# A nanobody against Lactococcus arsenate reductase

The binder covers a mostly helical surface of arsenate reductase from Lactococcus, where aromatic and aliphatic side chains lie among acidic and other polar ones. It is a nanobody (VHH) of 116 residues. The structures and outcomes described here are computed predictions, and none has been checked by experiment.

Target sequence: MIKVYFRGSCGSSRRAFSWFEKYNINVQKYQISKMTRSDLVKLLQLSDEGWKDIIKRPGKSSSEVRDAITYMELLSFNEALDFVLSHPYVLQTPIIIDGNNYLIGYNEDEIRKFLPKEYRRHRLLSE

Starting binder: EVQLQASGGGLVQAGGSLRLSCAASRSISSIFAMGWYRQAPGKQRELVASITNSGLEYYPDSVKGRFAISRDNAENTVYLQMNSLKPEDTAVYYCNTKFSSGRQFWGQGTQVTVSS

Predicted starting complex, target first:
């Protein structure tokens, strides 16, 4: 149900997984290289700022990643999708998707939108 | 302000090879990216290969492994090596330059026809 696209070297991905484990929430885990065209289109449809929300920030990226991002932005919509799918290193991780909810990166407050309505935390809140 | 001259098209048997050339009217070392597009009758123009000034290459799955783009800054020329050609590769091939500003320039096409 909940999909998490991750990168093994990503601290934010590990923090997201730890959070889901803490609340006993099962997720489907996928390496970022397994990103699908349909999920990427869905993310773009849901995002407020499109690629800017989903792609790594150029100022914190290597010159190779910056060049890839610059080139991607010169392409048509379908070309950019194909380019990103073949160059998944331009994507931020984790990418968390559940229906019409999504989250890019780890955010302690925002990730709570993935809590089931009926879920209770008994281990920490026994009072 | 960049004039591009594409050449090297022709008729070839399936499984054969062709090499396309695109000569630029000015130094290509200042151009961010160069690429090759193709357009078959009744179809939209599609990107088939590109290379940035830093050497980053891109190919769609339809040609990956068969096509290779290269850039010769000394000759102001970009090349497309097309191997293992298929009838579905039949199209007019266009070279294109892109500046980081978003400005683009197009060459006239060269016909590639692959017979079965």
């Amino acid at each position: 149900m909940i999909k998490v696209y991750f990168r093994g070297s990503c601290g934010s991905s590990r923090r997201a997984f730890s959070w889901f484990e803490k609340y006993n929430i099962n997720v489907q885990k996928y390496q970022i290289s397994k990103m699908t065209r349909s999920d990427l289109v869905k993310l773009l449809q849901l995002s407020d700022e499109g690629w800017k929300d989903i792609i790594k920030r150029p100022g914190k990226s290597s010159s190779e990643v910056r060049d890839a991002i610059t080139y991607m932005e010169l392409l048509s919509f379908n070309e950019a999708l194909d380019f990103v799918l073949s160059h998944p290193y331009v994507l931020q991780t984790p990418i968390i998707i559940d229906g019409n909810n999504y989250l890019i990166g780890y955010n302690e407050d925002e990730i709570r939108k993935f809590l089931p309505k009926e879920y209770r935390r008994h281990r920490l809140l026994s009072e | 302000e960049v004039q591009l001259q594409a050449s090297g098209g022709g008729l070839v048997q399936a499984g054969g090879s062709l090499r396309l050339s695109c000569a630029a009217s000015r130094s290509i070392s200042s151009i961010f990216a160069m690429g090759w597009y193709r357009q078959a009758p009744g179809k939209q123009r599609e990107l088939v290969a590109s290379i940035t000034n830093s050497g980053l290459e891109y190919y769609p799955d339809s040609v990956k492994g068969r096509f290779a783009i290269s850039r010769d800054n000394a000759e102001n020329t970009v090349y497309l090596q097309m191997n293992s050609l298929k009838p579905e590769d039949t199209a007019v091939y266009y070279c294109n330059t892109k500046f980081s500003s978003g400005r683009q320039f197009w060459g006239q096409g060269t016909q590639v026809t692959v017979s079965s």

Numbering is sequential along each chain and follows no antibody scheme. Every change is made in the binder, on the running best, which at first is the starting design.

## CDR1 and CDR2 around target Y71 and F83

For L56F, the call is a far worse predicted binder. The CDR2 leucine rests against target A68 and F83, whereas the phenylalanine variant has no reliable placement on the target. Both side chains are hydrophobic, so the likely difficulty is the size and rigidity of the ring.

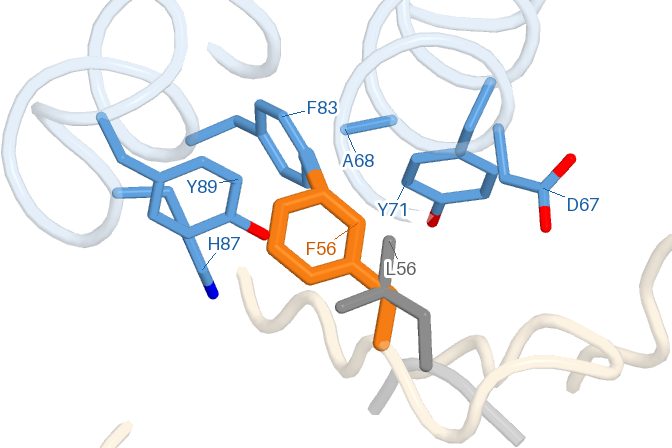
L56F, with the old side chain in gray, the new one in orange, and target D67, A68, Y71, F83, H87 and Y89 in blue. Only one of the repeated predictions is pictured each time, with dashes for its possible hydrogen bonds; the text goes by what most predictions agree on, which may be fewer bonds.

F32K/A33L is probably a much worse binder. In CDR1, F32 covers target T70, Y71 and L74, and A33 also lies against Y71. The variant yields no dependable complex. It puts a charge on a largely nonpolar patch and adds bulk next door, and either could be responsible.

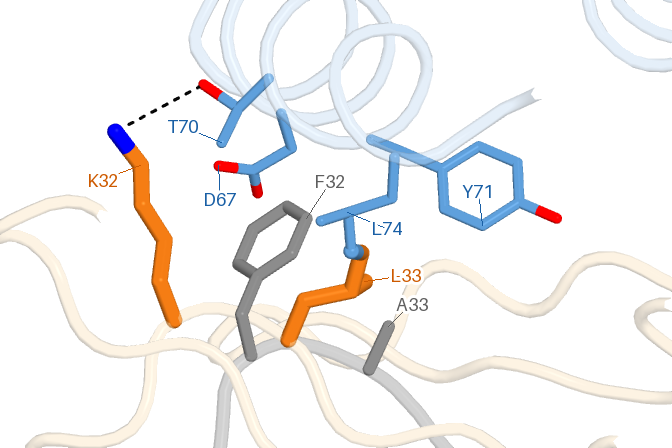
F32K/A33L beside target D67, T70, Y71 and L74.

F32K alone, within CDR1, is predicted to strongly disfavor binding. With the ring gone from target T70, Y71 and L74, the binder's position is again uncertain, so a large loss does not require A33L. Lysine presumably lacks the broad face needed to cover this patch, and its charge would be costly to bury.

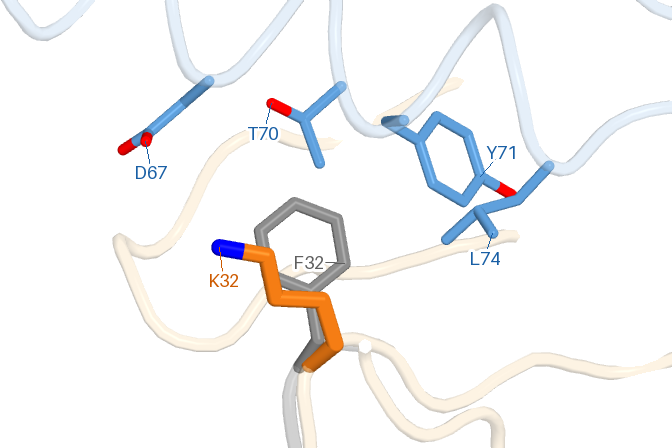
F32K laid onto the earlier design's pose, with target D67, T70, Y71 and L74.

In the T52D variant, predicted recognition of the target is far poorer than in the running best. The CDR2 threonine sits against target Y71, and no trustworthy arrangement emerges with aspartate. Losing a methyl group beside the ring, and bringing a negative charge near target D67, may both contribute.

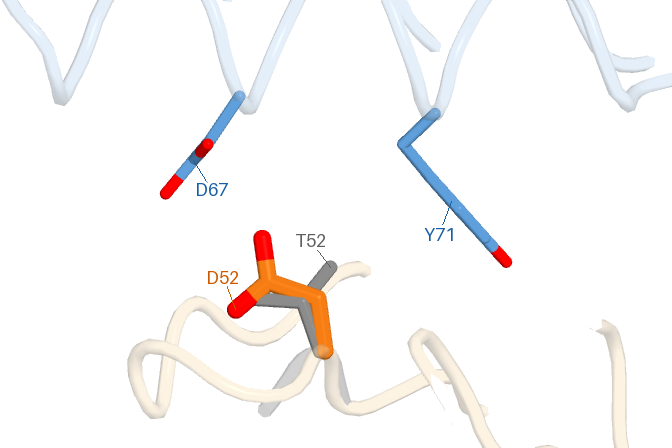
T52D superimposed on the earlier design's pose, with target D67 and Y71.

## Across the three loops, from target L74 to F83

Relative to the running best, G102N seems to strongly disfavor complex formation in the model. This CDR3 glycine only grazes target L74, yet the asparagine variant cannot be placed with confidence. So faint a contact does not explain the loss.

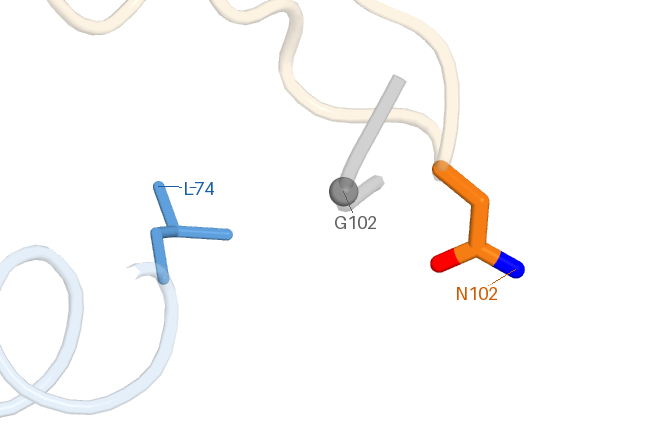
G102N laid onto the earlier design's pose, with target L74.

The prediction for S50I is far worse binding. The CDR2 serine lies against target Y71 and forms a hydrogen bond with it, while the variant has no well-defined binding position. Isoleucine's side chain cannot make that bond, and its larger, branched shape may crowd the tyrosine.

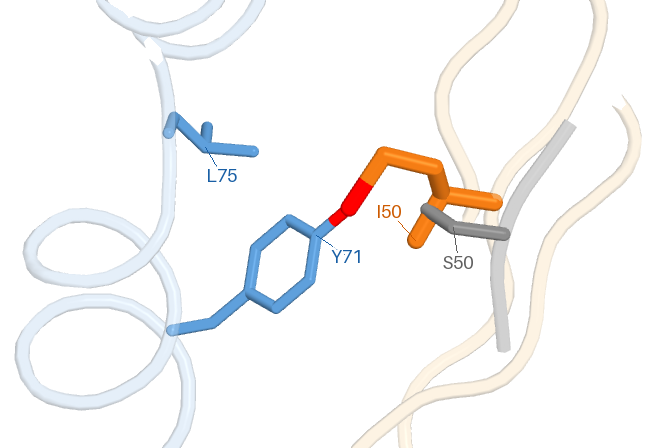
S50I next to target Y71 and L75.

F32Y/G102E is expected to make a much worse binder. It adds a hydroxyl to the ring covering target T70, Y71 and L74, and puts an acid where glycine brushes L74. No convincing complex results. The hydroxyl might be hard to accommodate, or the acidic target surface might repel the glutamate, but the two effects cannot be separated.

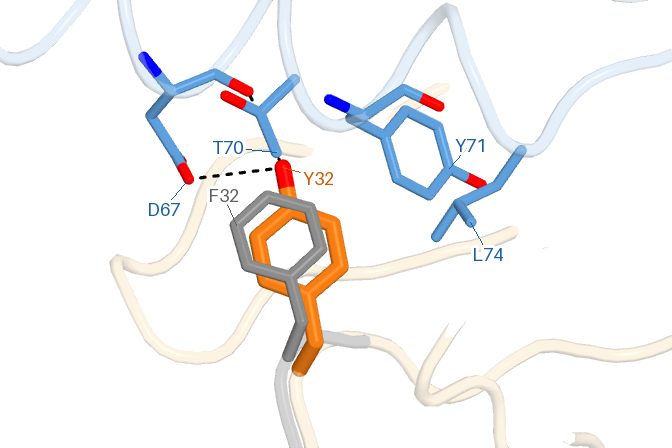
The F32Y change, with target D67, T70, Y71 and L74.

F32K/Y58M, spanning CDR1 and CDR2, is predicted to disfavor binding. Besides removing the ring over target T70, Y71 and L74, it replaces the tyrosine lying on target D82 and F83 with a flexible methionine. The drop is less severe than for F32K alone, which hints that methionine is tolerated, but the complex is too uncertain to show why. The starting design remains the running best.

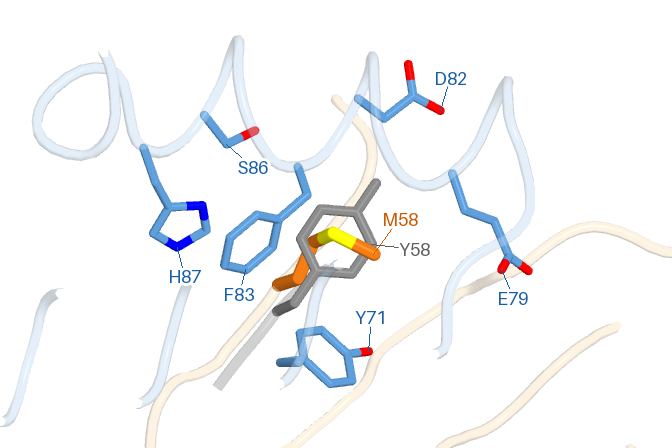
The Y58M change, with target Y71, E79, D82, F83, S86 and H87.

## CDR3 near target L74 and CDR2 near target A68

In the S100T variant, modelled recognition of the target improves over the running best. The CDR3 serine makes only glancing contact with target L74, and threonine lightly touches T70 as well. The added methyl group may fill a little space or steady the loop while keeping the hydroxyl, although these marginal contacts cannot settle the reason. S100T is carried forward.

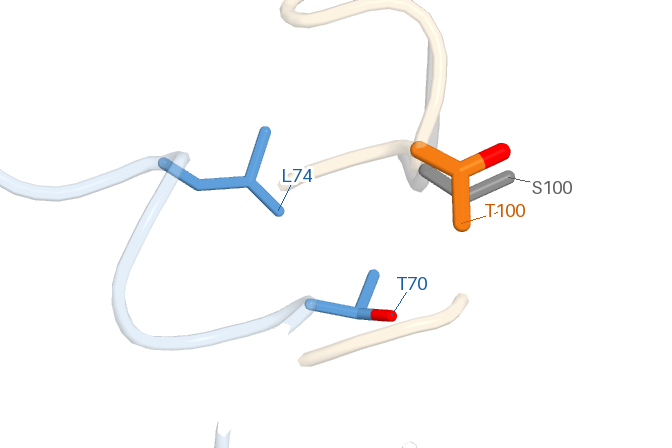
S100T beside target T70 and L74.

Relative to the new running best, L56W is computed to strongly disfavor complex formation. Leucine contacts target A68 in this background, and with tryptophan the binder finds no reliable position. Together with L56F, this suggests that the site has little room for an aromatic ring.

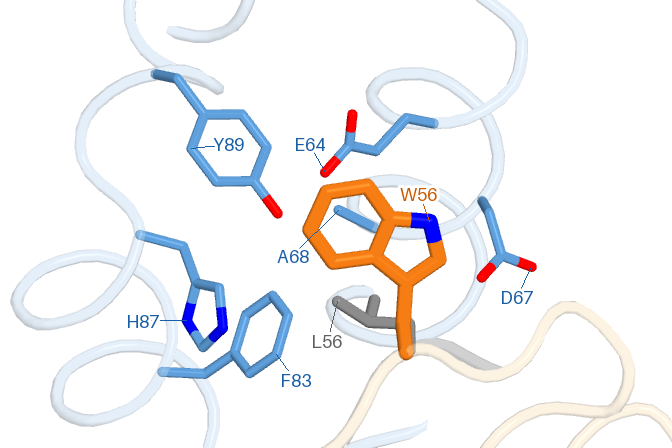
L56W overlaid on the earlier design's pose, with target E64, D67, A68, F83, H87 and Y89.

For L56I/G102R, the call is a better predicted binder. Where leucine meets target A68, isoleucine fits against E64, D67, A68 and F83. In CDR3, arginine turns glycine's faint touch on target L74 into real packing and forms a hydrogen bond to the backbone of target E73. The backbone of binder E57 also gains a hydrogen bond to target H87.

Isoleucine has the same volume as leucine but branches closer to the backbone, which may seat CDR2 more snugly. Arginine offers a long aliphatic stem for packing and a positive tip that plausibly suits an acidic surface. Neither change is tested alone, so the credit belongs to the pair, and both are carried forward.

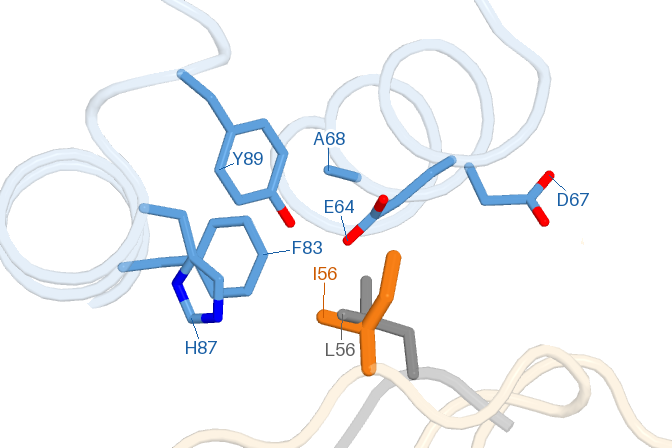
The L56I change, with target E64, D67, A68, F83, H87 and Y89.

F99G is predicted to be a much worse binder. Phenylalanine and glycine alike only skim target L74 from this CDR3 position, so the contacts do not account for the result. The ring may support the loop from within the nanobody, and glycine would leave it more flexible.

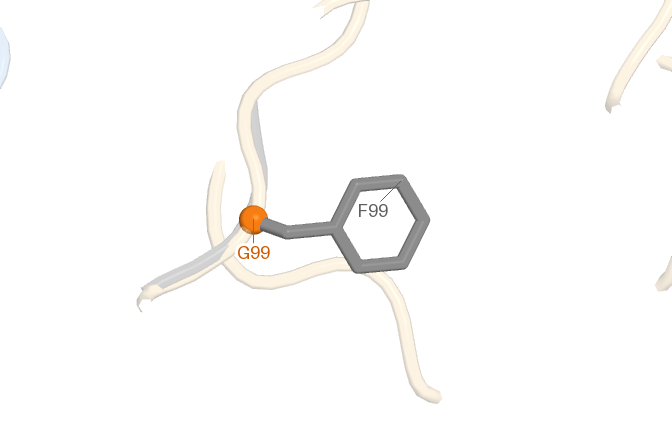
F99G, with no target residue close enough to be drawn.

## CDR2 near target H87 and CDR3 near target T70

I56N/E57L within CDR2 is expected to strongly disfavor binding. In the running best, I56 nestles against target E64, D67, A68 and F83, and the backbone of binder E57 bonds to target H87. The variant cannot be positioned reliably. A polar amide may be a poor substitute for isoleucine here, though this variant alone cannot assign the loss to either change.

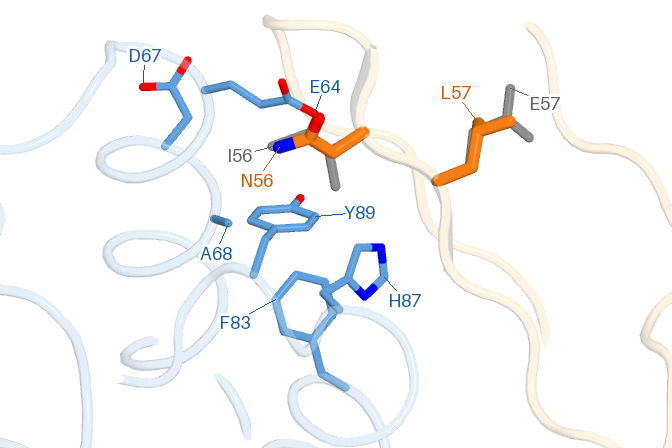
I56N/E57L laid onto the earlier design's pose, with target E64, D67, A68, F83, H87 and Y89.

In the T100S variant, predicted recognition is poorer than in the running best. Going back to serine keeps the light touch on target T70 but loses the one on L74. This agrees with the earlier gain from S100T and suggests that the methyl group still matters with binder I56 and R102 present. Threonine stays.

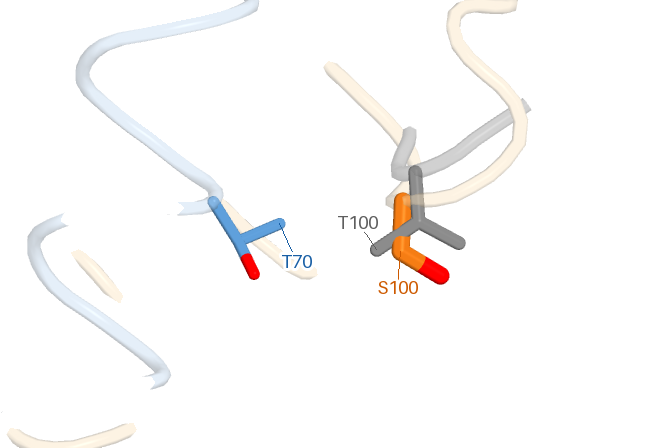
T100S next to target T70.

Relative to the running best, E57L seems to favor complex formation in the model. The hydrogen bond to target H87 comes from the backbone and persists with leucine, so the contacts do not explain the gain. One possibility is that removing a negative charge eases repulsion from the acidic target surface. The result also points to I56N as the likely cause of the loss in I56N/E57L. E57L is kept.

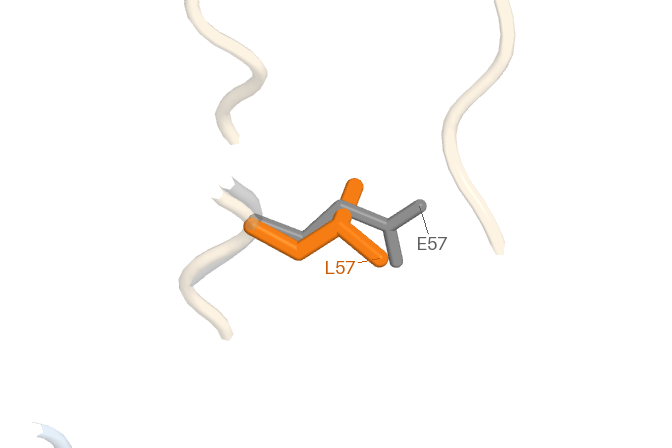
E57L, with no target residue near enough to be shown.

## The whole interface

The best design overall is L56I/E57L/S100T/G102R. It is predicted to be a far better binder than the starting design, and its interface is modelled with confidence.

Final binder: EVQLQASGGGLVQAGGSLRLSCAASRSISSIFAMGWYRQAPGKQRELVASITNSGILYYPDSVKGRFAISRDNAENTVYLQMNSLKPEDTAVYYCNTKFTSRRQFWGQGTQVTVSS

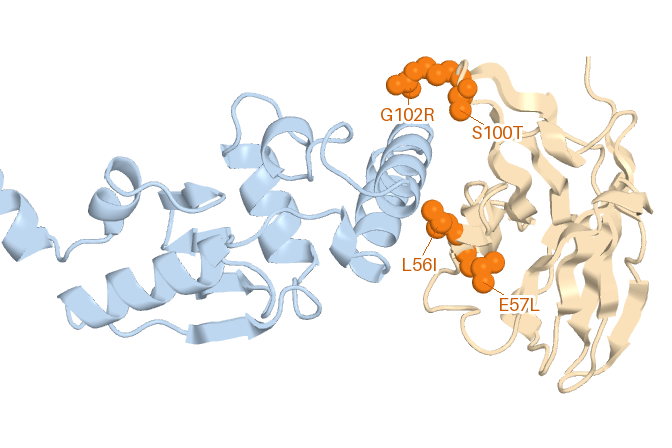
The whole final complex, with the target in pale blue, the binder in pale orange, and the side chains that differ from the start as orange spheres.

The predictions favor a binder that surrounds target Y71 and covers the neighboring L74. On the binder, that means phenylalanine at 32, a small hydrogen-bonding serine at 50 and threonine at 52, with A33 and K98 adding packing. Binder S54 bonds to target D67 and framework L47 lies on target E79, although neither is varied. Binder Y58 covers target D82, F83 and H87, but whether it needs to be aromatic remains open.

Binder position 56 does best with a compact, branched aliphatic side chain, with isoleucine favored in combination with an arginine at 102 that reaches target E73 and L74. Position 57 bonds to target H87 through its backbone and fares better as leucine than as glutamate. In CDR3, the predictions favor threonine at 100 and keeping phenylalanine at 99, despite how little either touches the target.

The changes they argue against are aromatic rings and probably asparagine at 56, lysine at 32, a bulky hydrophobe at 50, an acid at 52, glycine at 99 and asparagine at 102.